# Designing a minibinder against a polyketide cyclase family protein

The target is a Chromatiaceae protein annotated "polyketide cyclase / dehydrase and lipid transport", or possibly one domain of it: MIKAQASTLIRRPPAPVFEFVADNFHRNYPRWSPEVKQFQVLSEGAIRTGWRARQVRVDVGRRTEATFRVSGYEPGRRLSFEGISRPFRVDYRFEPVHHHTRVTFTFELPRLELMWRPFERLIRATVQDSAERLVQNVKRLAEAELPAPDLRSPSGDALD

The starting binder has 63 residues: KLTKEEKKEEIKDYLEEKVKSDKASDEQKKELKEIIKELEENGDIDKAAEKLFQILVPEINLF

In silico complex, binder last:
Amino acid sequence: MIKAQASTLIRRPPAPVFEFVADNFHRNYPRWSPEVKQFQVLSEGAIRTGWRARQVRVDVGRRTEATFRVSGYEPGRRLSFEGISRPFRVDYRFEPVHHHTRVTFTFELPRLELMWRPFERLIRATVQDSAERLVQNVKRLAEAELPAPDLRSPSGDALD
Amino acid sequence: KLTKEEKKEEIKDYLEEKVKSDKASDEQKKELKEIIKELEENGDIDKAAEKLFQILVPEINLF
Repeated sequence: MIKAQASTLIRRPPAPVFEFVADNFHRNYPRWSPEVKQFQVLSEGAIRTGWRARQVRVDVGRRTEATFRVSGYEPGRRLSFEGISRPFRVDYRFEPVHHHTRVTFTFELPRLELMWRPFERLIRATVQDSAERLVQNVKRLAEAELPAPDLRSPSGDALD
Repeated sequence: KLTKEEKKEEIKDYLEEKVKSDKASDEQKKELKEIIKELEENGDIDKAAEKLFQILVPEINLF
């Protein structure tokens, strides 16, 4: 199994960050992952467990096509995917830190072909570097586009 | 446990085998040959490995 995990602190409130990353995933994912060349929504309605999509990526000249579904959705807290055409899992977790948000990204590839065993450490390092770049891209976009928190108001005072 | 030189040699041998594969596109073969040249001339194993595995292991290109 190849597992990579990266975290970053995004200096924006959790609800807008979750909306930007998770609820609007279909619009924004290609912006933090510009290797995505096509993204096709295959389900009607809002993102929720069972929502499906298809992507085409081009990474260093290699074209990859994958269909996947939302395997977990916890409003304000988590969005996860699992592959349909290929076995993989992706997880985005969102934790409030004062008025900011820690985003943790996890990628899991449950099976690697035996021919890659001698290179497993190098492959894992490659995937880890990609995960680290991903969270920094999300941070950069969110901090550029989302309003800064209002430090005079506590988190959650907008709830009535 | 492999030394850096042994890892470099294994990666090079594997790259050369994949360049000869009928499964690789012409574009992929070009990229693989550039990685082999880069590895031979500069010895930057980490950079060569990154490009190699993004080309040869598409399962890691899912995010």

The site combines a helical stretch of the target, from Met115 to Leu134, with strands bearing Phe88, Phe105, Phe107 and Leu109. Arg57, Asp59, Arg62 and Arg86 add charge. All structures and binding effects here are calculated, not measured. Each design alters the running best, and every change refers to a binder residue.

## The binder helices and terminal loop

Design 1 introduces p.Glu50Arg in helix 3. The starting binder cannot be placed reliably, so Glu50 has no assignable partners. The change is predicted to improve binding and is carried forward. Arg50 lies against target Thr126 and Arg133; given the neighboring positive charges, these contacts do not readily explain the gain.

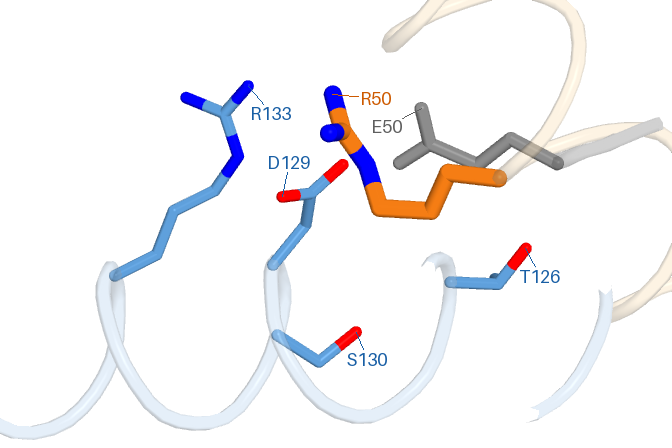
The p.Glu50Arg change near target Thr126 and Arg133, with the old side chain gray, the new one orange and target residues blue. Only one of the repeated predictions is pictured each time, with dashes for its possible hydrogen bonds; only those that persist from model to model count as bonds in the text.

Design 2 combines p.Tyr14Ala in helix 1 with p.Glu31Gln in helix 2. Tyr14 rests on target Phe119, while Glu31 grazes target Val60 and Gly61. Predicted binding is reduced, and the placement becomes uncertain. Alanine may be too short to cover Phe119, although neither change is isolated.

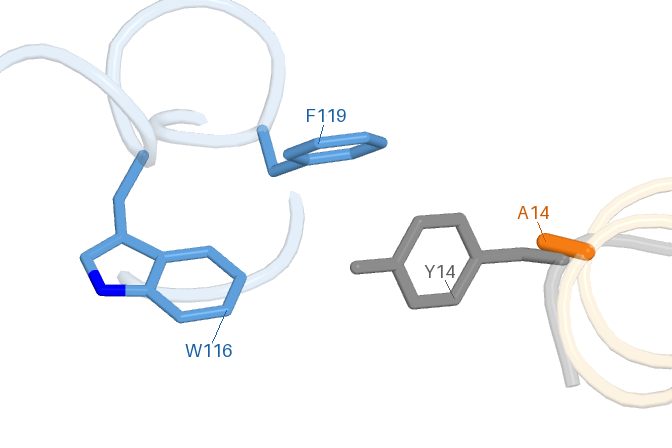
The p.Tyr14Ala change, overlaid on the earlier pose, with target Trp116 and Phe119.

Design 3 alters the terminal loop with p.Pro58Ser and p.Asn61Phe. Pro58 contacts target Arg62; Asn61 contacts target Asp59, and its backbone hydrogen-bonds to target Thr64. The pair is strongly disfavored by the calculation, leaving no dependable pose. Serine may loosen the loop, and phenylalanine may suit these polar neighbors poorly.

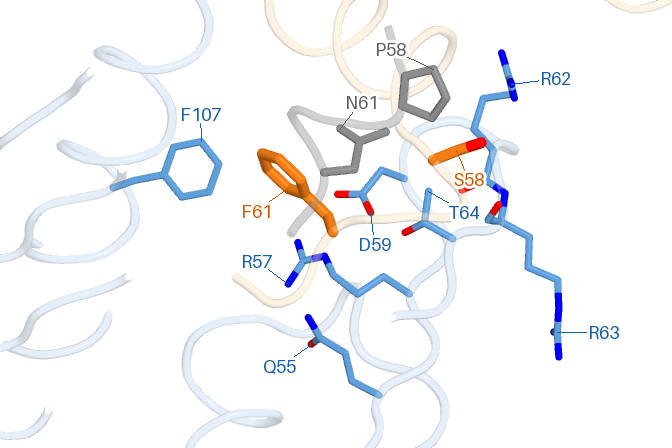
The p.Pro58Ser and p.Asn61Phe changes, overlaid on the earlier pose, with target Asp59, Arg62 and Thr64.

Design 4 makes p.Phe53Tyr and p.Leu56Phe in helix 3. Phe53 meets target Phe119, Leu122 and Ile123, and Leu56 meets target Trp116. Together they are expected to reduce affinity. The binder no longer docks convincingly, perhaps because two enlarged side chains crowd this surface.

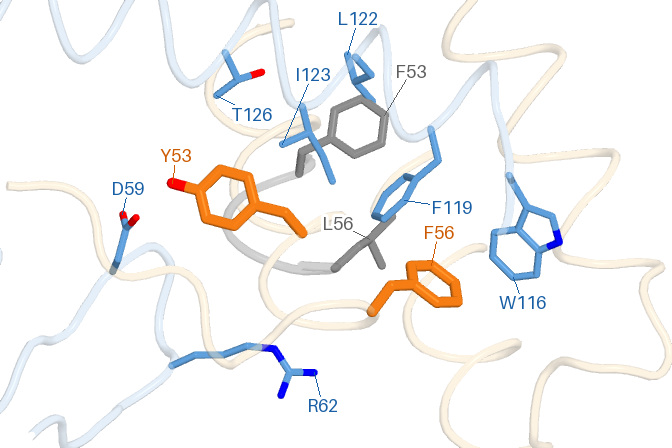
The p.Phe53Tyr and p.Leu56Phe changes with target Trp116, Phe119, Leu122 and Ile123.

Design 5 carries p.Ile55Ser and p.Ile60Leu. Ile55 touches target Val60 and makes a backbone hydrogen bond to target Arg62; Ile60 touches target Val127. Predicted binding is sharply reduced, with no trustworthy pose. Lost hydrophobic surface at 55 or altered branching at 60 could be responsible.

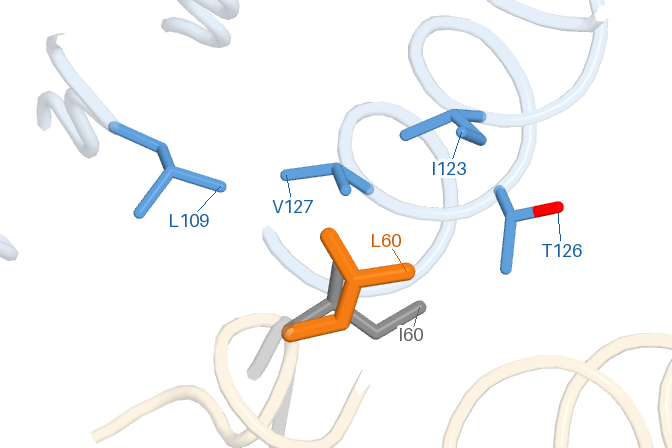
The p.Ile60Leu change with target Leu109, Ile123 and Val127.

Design 6 joins p.Lys51Arg, p.Asn61Leu and p.Phe63Met. Lys51 contacts target Val60, and Asn61 adjoins target Asp59 and Thr64. Phe63 nestles among target Phe105, Phe107, Val127, Ser130, Ala131 and Leu134, its backbone bonded to target Arg57. This design is inferior by the score, and its position is unresolved. Flexible methionine may fit that pocket less well than a ring.

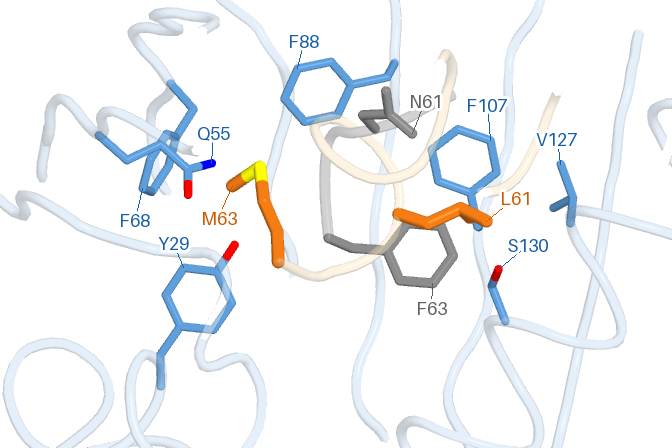
The p.Asn61Leu and p.Phe63Met changes with target Gln55, Phe107, Val127 and Ser130.

Design 7 has p.Asp46Gly and p.Leu62Gln. Asp46 sits near the similarly charged target Asp129. Leu62 lies against target Phe88 and Phe107, with a backbone hydrogen bond to target Gln55. The changes are predicted to impair binding, and the pose becomes doubtful. Glycine may destabilize helix 3, while glutamine brings a polar amide to an aromatic patch.

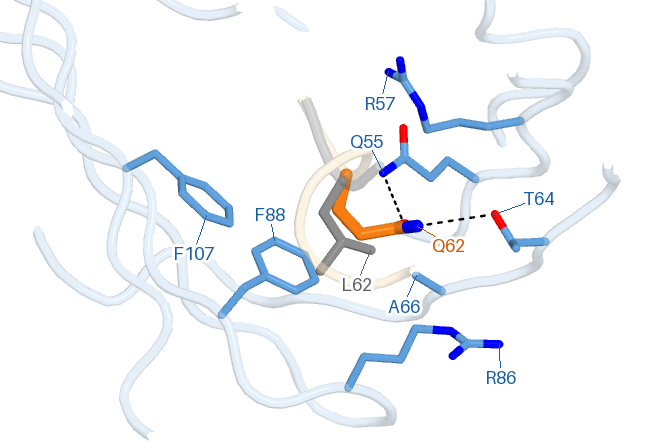
The p.Leu62Gln change with target Gln55, Phe88 and Phe107.

Design 8 introduces p.Lys51Trp, beside target Val60, and p.Asn61Trp, beside target Asp59 and Thr64. The calculation disfavors it and finds no reliable arrangement. Phenylalanine, leucine and tryptophan at 61 all accompany losses, suggesting a preference for a small polar residue, though none is tested alone.

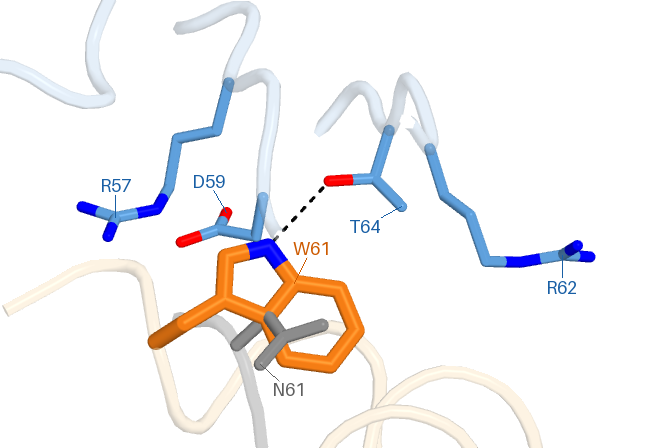
The p.Asn61Trp change with target Arg57, Asp59, Arg62 and Thr64.

Design 9 pairs p.Phe53Tyr with p.Gln54Arg. Phe53 occupies the hydrophobic patch around target Ile123, while Gln54 hydrogen-bonds to target Asp59 and touches target Val60. The pair is expected to reduce affinity greatly, and docking is uncertain. Arginine may disrupt the amide's bonding geometry, or tyrosine may fit this pose poorly.

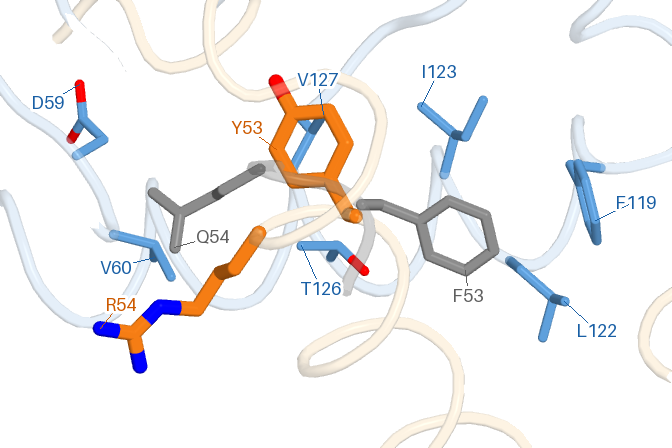
The p.Phe53Tyr and p.Gln54Arg changes with target Asp59, Val60, Phe119 and Ile123.

Design 10 makes p.Val57Leu and p.Glu59Met in the loop. Val57 contacts target Trp116; Glu59 contacts target Leu109 and lies near target Glu113. It is far inferior by the score and has no credible placement. Removing a possible charge repulsion might seem helpful, so the contacts leave this loss unexplained.

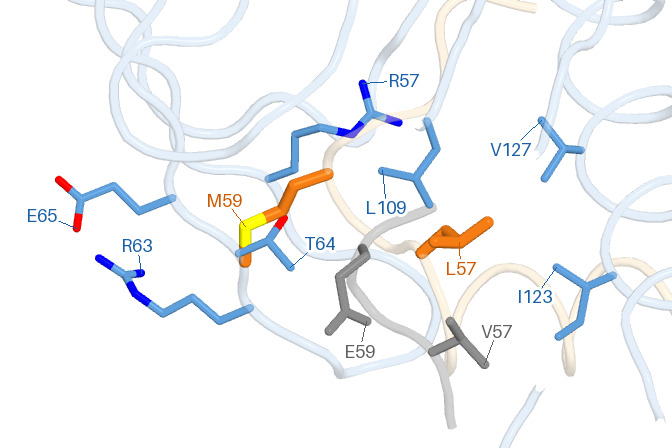
The p.Val57Leu and p.Glu59Met changes, overlaid on the earlier pose, with target Leu109, Ile123 and Val127.

Design 11 combines p.Ala49Leu with p.Phe63Asp. Ala49 only brushes target Thr126, whereas Phe63 occupies the pocket by target Phe105 and Phe107. Predicted binding is reduced, again without a settled pose. Placing a carboxylate among hydrophobic residues is a likely cost.

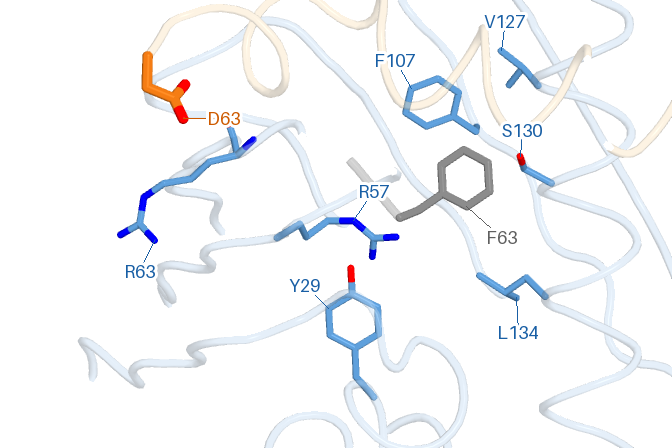
The p.Phe63Asp change, overlaid on the earlier pose, with target Phe107, Val127 and Leu134.

## The target's loops and strands

Design 12 introduces p.Glu31Arg and p.Val57Tyr. Glu31 skims target Val60 and Gly61, and Val57 touches target Trp116. The pair is expected to enhance affinity greatly and becomes the running best.

The binder shifts. Tyr57 lies against target Leu109, Pro110 and Leu112 and hydrogen-bonds to the Pro110 backbone, while Arg31 meets target Arg62 despite their shared charge. In helix 1, Tyr14 gains target Pro118, Leu15 gains target Phe119, and Lys18 bonds to the target Met115 backbone. Arg50 leaves target Thr126 and Arg133, and Phe53 leaves Phe119. The larger ring at 57 plausibly anchors the new pose, but the changes share the credit.

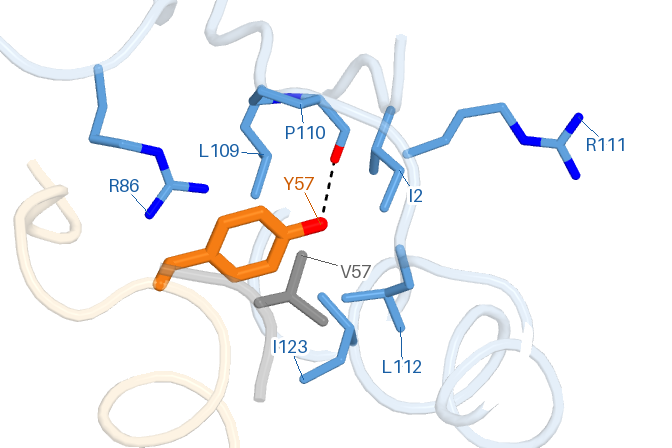
The p.Val57Tyr change, with the old binder overlaid on the new pose, beside target Leu109, Pro110 and Leu112.

Design 13 carries p.Arg31Asp, p.Ala49Val and p.Glu59His. Arg31 adjoins target Arg62, Ala49 touches target Leu122 and Thr126, and Glu59 now touches target Arg86. The set is predicted to impair binding. Asp31 forms a salt bridge with Arg62, but Val49 loses Thr126 and His59 only grazes Arg86 and its neighbors. Those losses may outweigh the new charge pair.

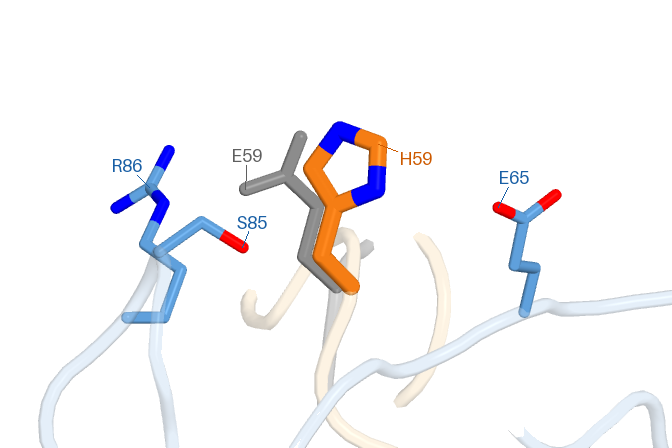
The p.Glu59His change with target Glu65, Ser85 and Arg86.

Design 14 makes p.Ile55Val and p.Phe63Pro. In this pose Ile55 has no persistent partner, and Phe63 contacts target Tyr29, Phe88, Val90 and Phe105. The design is favored by the calculation, and both changes are kept. Val55 remains free, while Pro63 meets target Phe105, Phe107, Val127 and Ser130. Glu59 gains a salt bridge to target Arg86, Arg50 bonds to target Ser130, and Leu62 reaches target Thr126, although Asn61 loses contact with target Gln55. A compact, rigid terminus may seat the loop better.

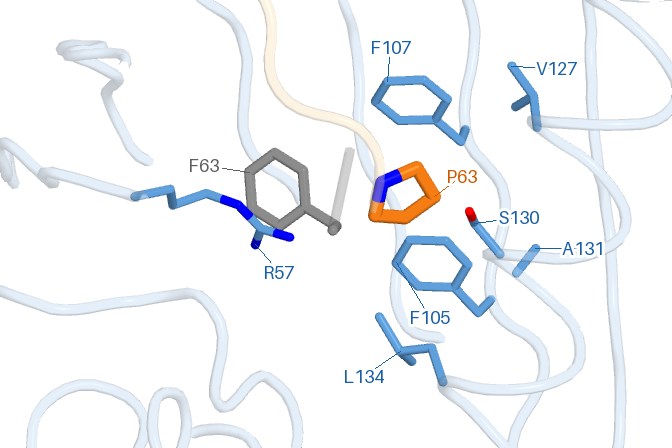
The p.Phe63Pro change with target Phe105, Phe107, Val127 and Ser130.

## The target's helical face and its borders

Design 15 joins p.Lys18Glu, p.Ala24Tyr and p.Asp46Gln. Lys18 bonds to the target Met115 backbone and contacts target Met115, Trp116 and Phe119. Ala24 touches Trp116, and Asp46 forms a salt bridge with target Arg133, near target Asp129. Predicted binding is greatly reduced. Tyr24 adds Met115 and Gln46 bonds to Asp129, but the salt bridge disappears and Glu18 has no lasting contact. Glutamate cannot donate lysine's hydrogen bond, which probably contributes.

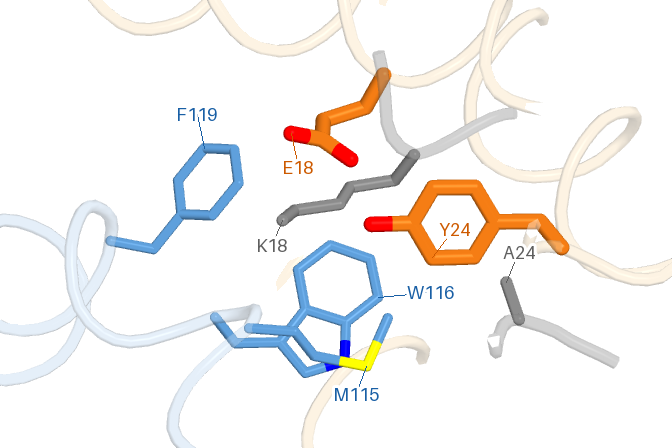
The p.Lys18Glu and p.Ala24Tyr changes with target Met115, Trp116 and Phe119.

Design 16 has p.Ala24Val, beside target Trp116, and p.Ile60Val, where isoleucine contacts target Arg86, Phe88 and Leu109. Predicted binding is essentially unchanged, so the running best stands. Val24 retains Trp116, and Val60 loses only Leu109, suggesting some tolerance among small hydrophobic residues.

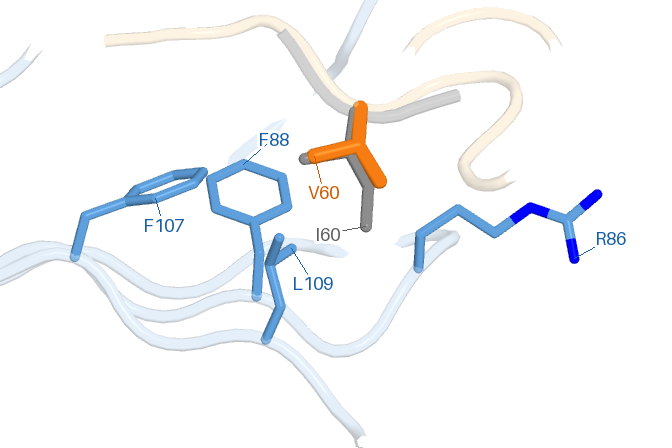
The p.Ile60Val change with target Arg86, Phe88 and Leu109.

Design 17 makes the single change p.Pro58Leu, at a residue that scarcely reaches target Arg86. It is expected to reduce affinity severely, and no reliable pose remains. Together with the serine variant, this suggests that proline matters by shaping the loop's backbone.

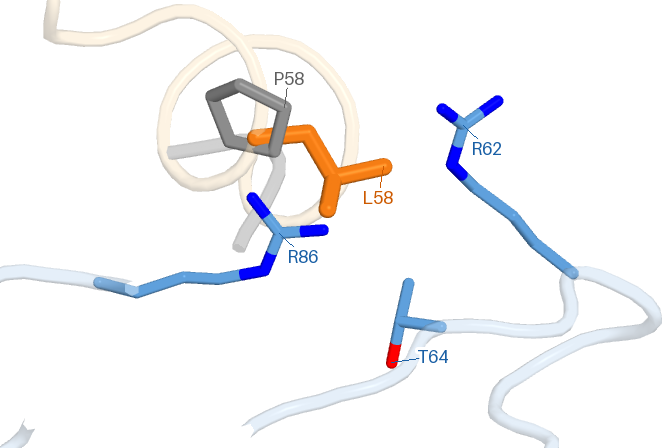
The p.Pro58Leu change with target Arg62, Thr64 and Arg86.

Design 18 combines p.Tyr14Lys, p.Asp46Asn and p.Tyr57Phe. Tyr14 covers target Pro118 and Phe119, Asp46 pairs with target Arg133, and Tyr57 bonds to target Pro110. Predicted binding is about the same, and the changes are not kept. Lys14 preserves its contacts and adds a hydrogen bond to the Pro118 backbone. Asn46 loses the salt bridge; Phe57 loses the hydrogen bond but contacts target Ile2, Leu109 and Leu112. Gains and losses may cancel.

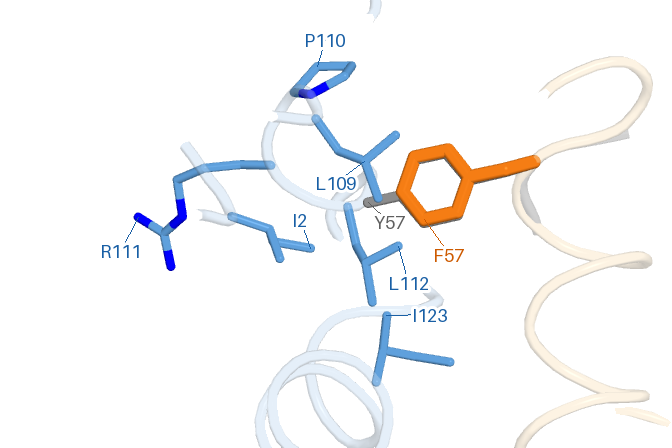
The p.Tyr57Phe change with target Ile2, Leu109, Pro110 and Leu112.

Design 19 introduces p.Tyr14Lys, p.Phe53Tyr and p.Leu56Ile. Tyr14 rests on target Pro118 and Phe119, Phe53 on target Leu109, Ile123 and Val127, and Leu56 on target Leu112, Trp116 and Ile123. Predicted binding is improved, and all three are kept. Each retains those partners, and Lys14 again bonds to the Pro118 backbone. Val55 gains target Trp116, and Leu62 and Pro63 gain interactions with target Ser130, while Arg50 and Asn61 lose hydrogen bonds. The fit may be subtly better, though no change is isolated. Tyr53 also appears in designs 4 and 9, so its value may depend on the pose and accompanying changes.

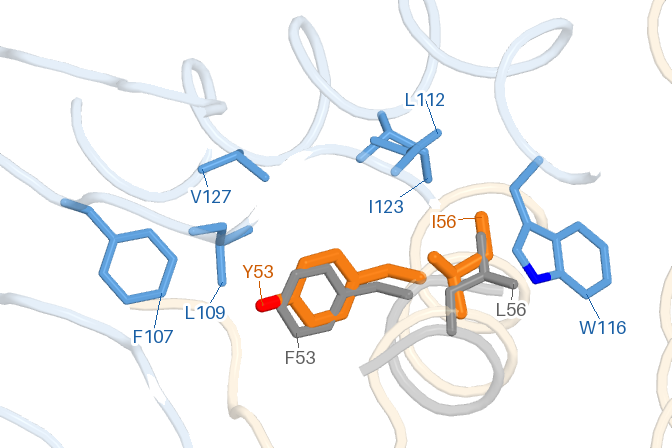
The p.Phe53Tyr and p.Leu56Ile changes with target Leu109, Trp116, Ile123 and Val127.

## What the target asks of a binder

Design 19 is the best overall, far superior to the start by the score and with a confidently modelled interface: KLTKEEKKEEIKDKLEEKVKSDKASDEQKKRLKEIIKELEENGDIDKAARKLYQVIYPEINLP

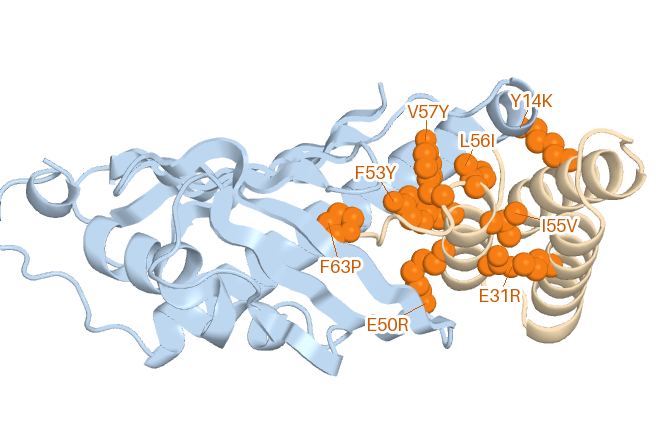
The final complex, with the target pale blue, the binder pale orange and side chains that differ from the start as orange spheres.

The predictions favor hydrophobic coverage of target Trp116, Phe119 and Ile123 by binder Leu15, Leu32, Leu52, Tyr53 and Ile56. Lysines at binder positions 14 and 18 suit the edge of this patch, offering both nonpolar contact and hydrogen bonds to the target backbone.

In the binder's terminal loop, they favor an aromatic residue at 57 against target Leu109 and Leu112, proline at 58, and glutamate at 59 opposite target Arg86. Isoleucine or valine suits position 60, beside target Phe88. Asn61 bonds to target Asp59 and Thr64, Leu62 lies against the target helix, and Pro63 fits by target Phe105 and Phe107.

The clearest thing to avoid is replacing Pro58. Evidence from combined changes also argues against acidic residues at 18 or 63, bulky hydrophobic residues at 61, and a polar residue at 62.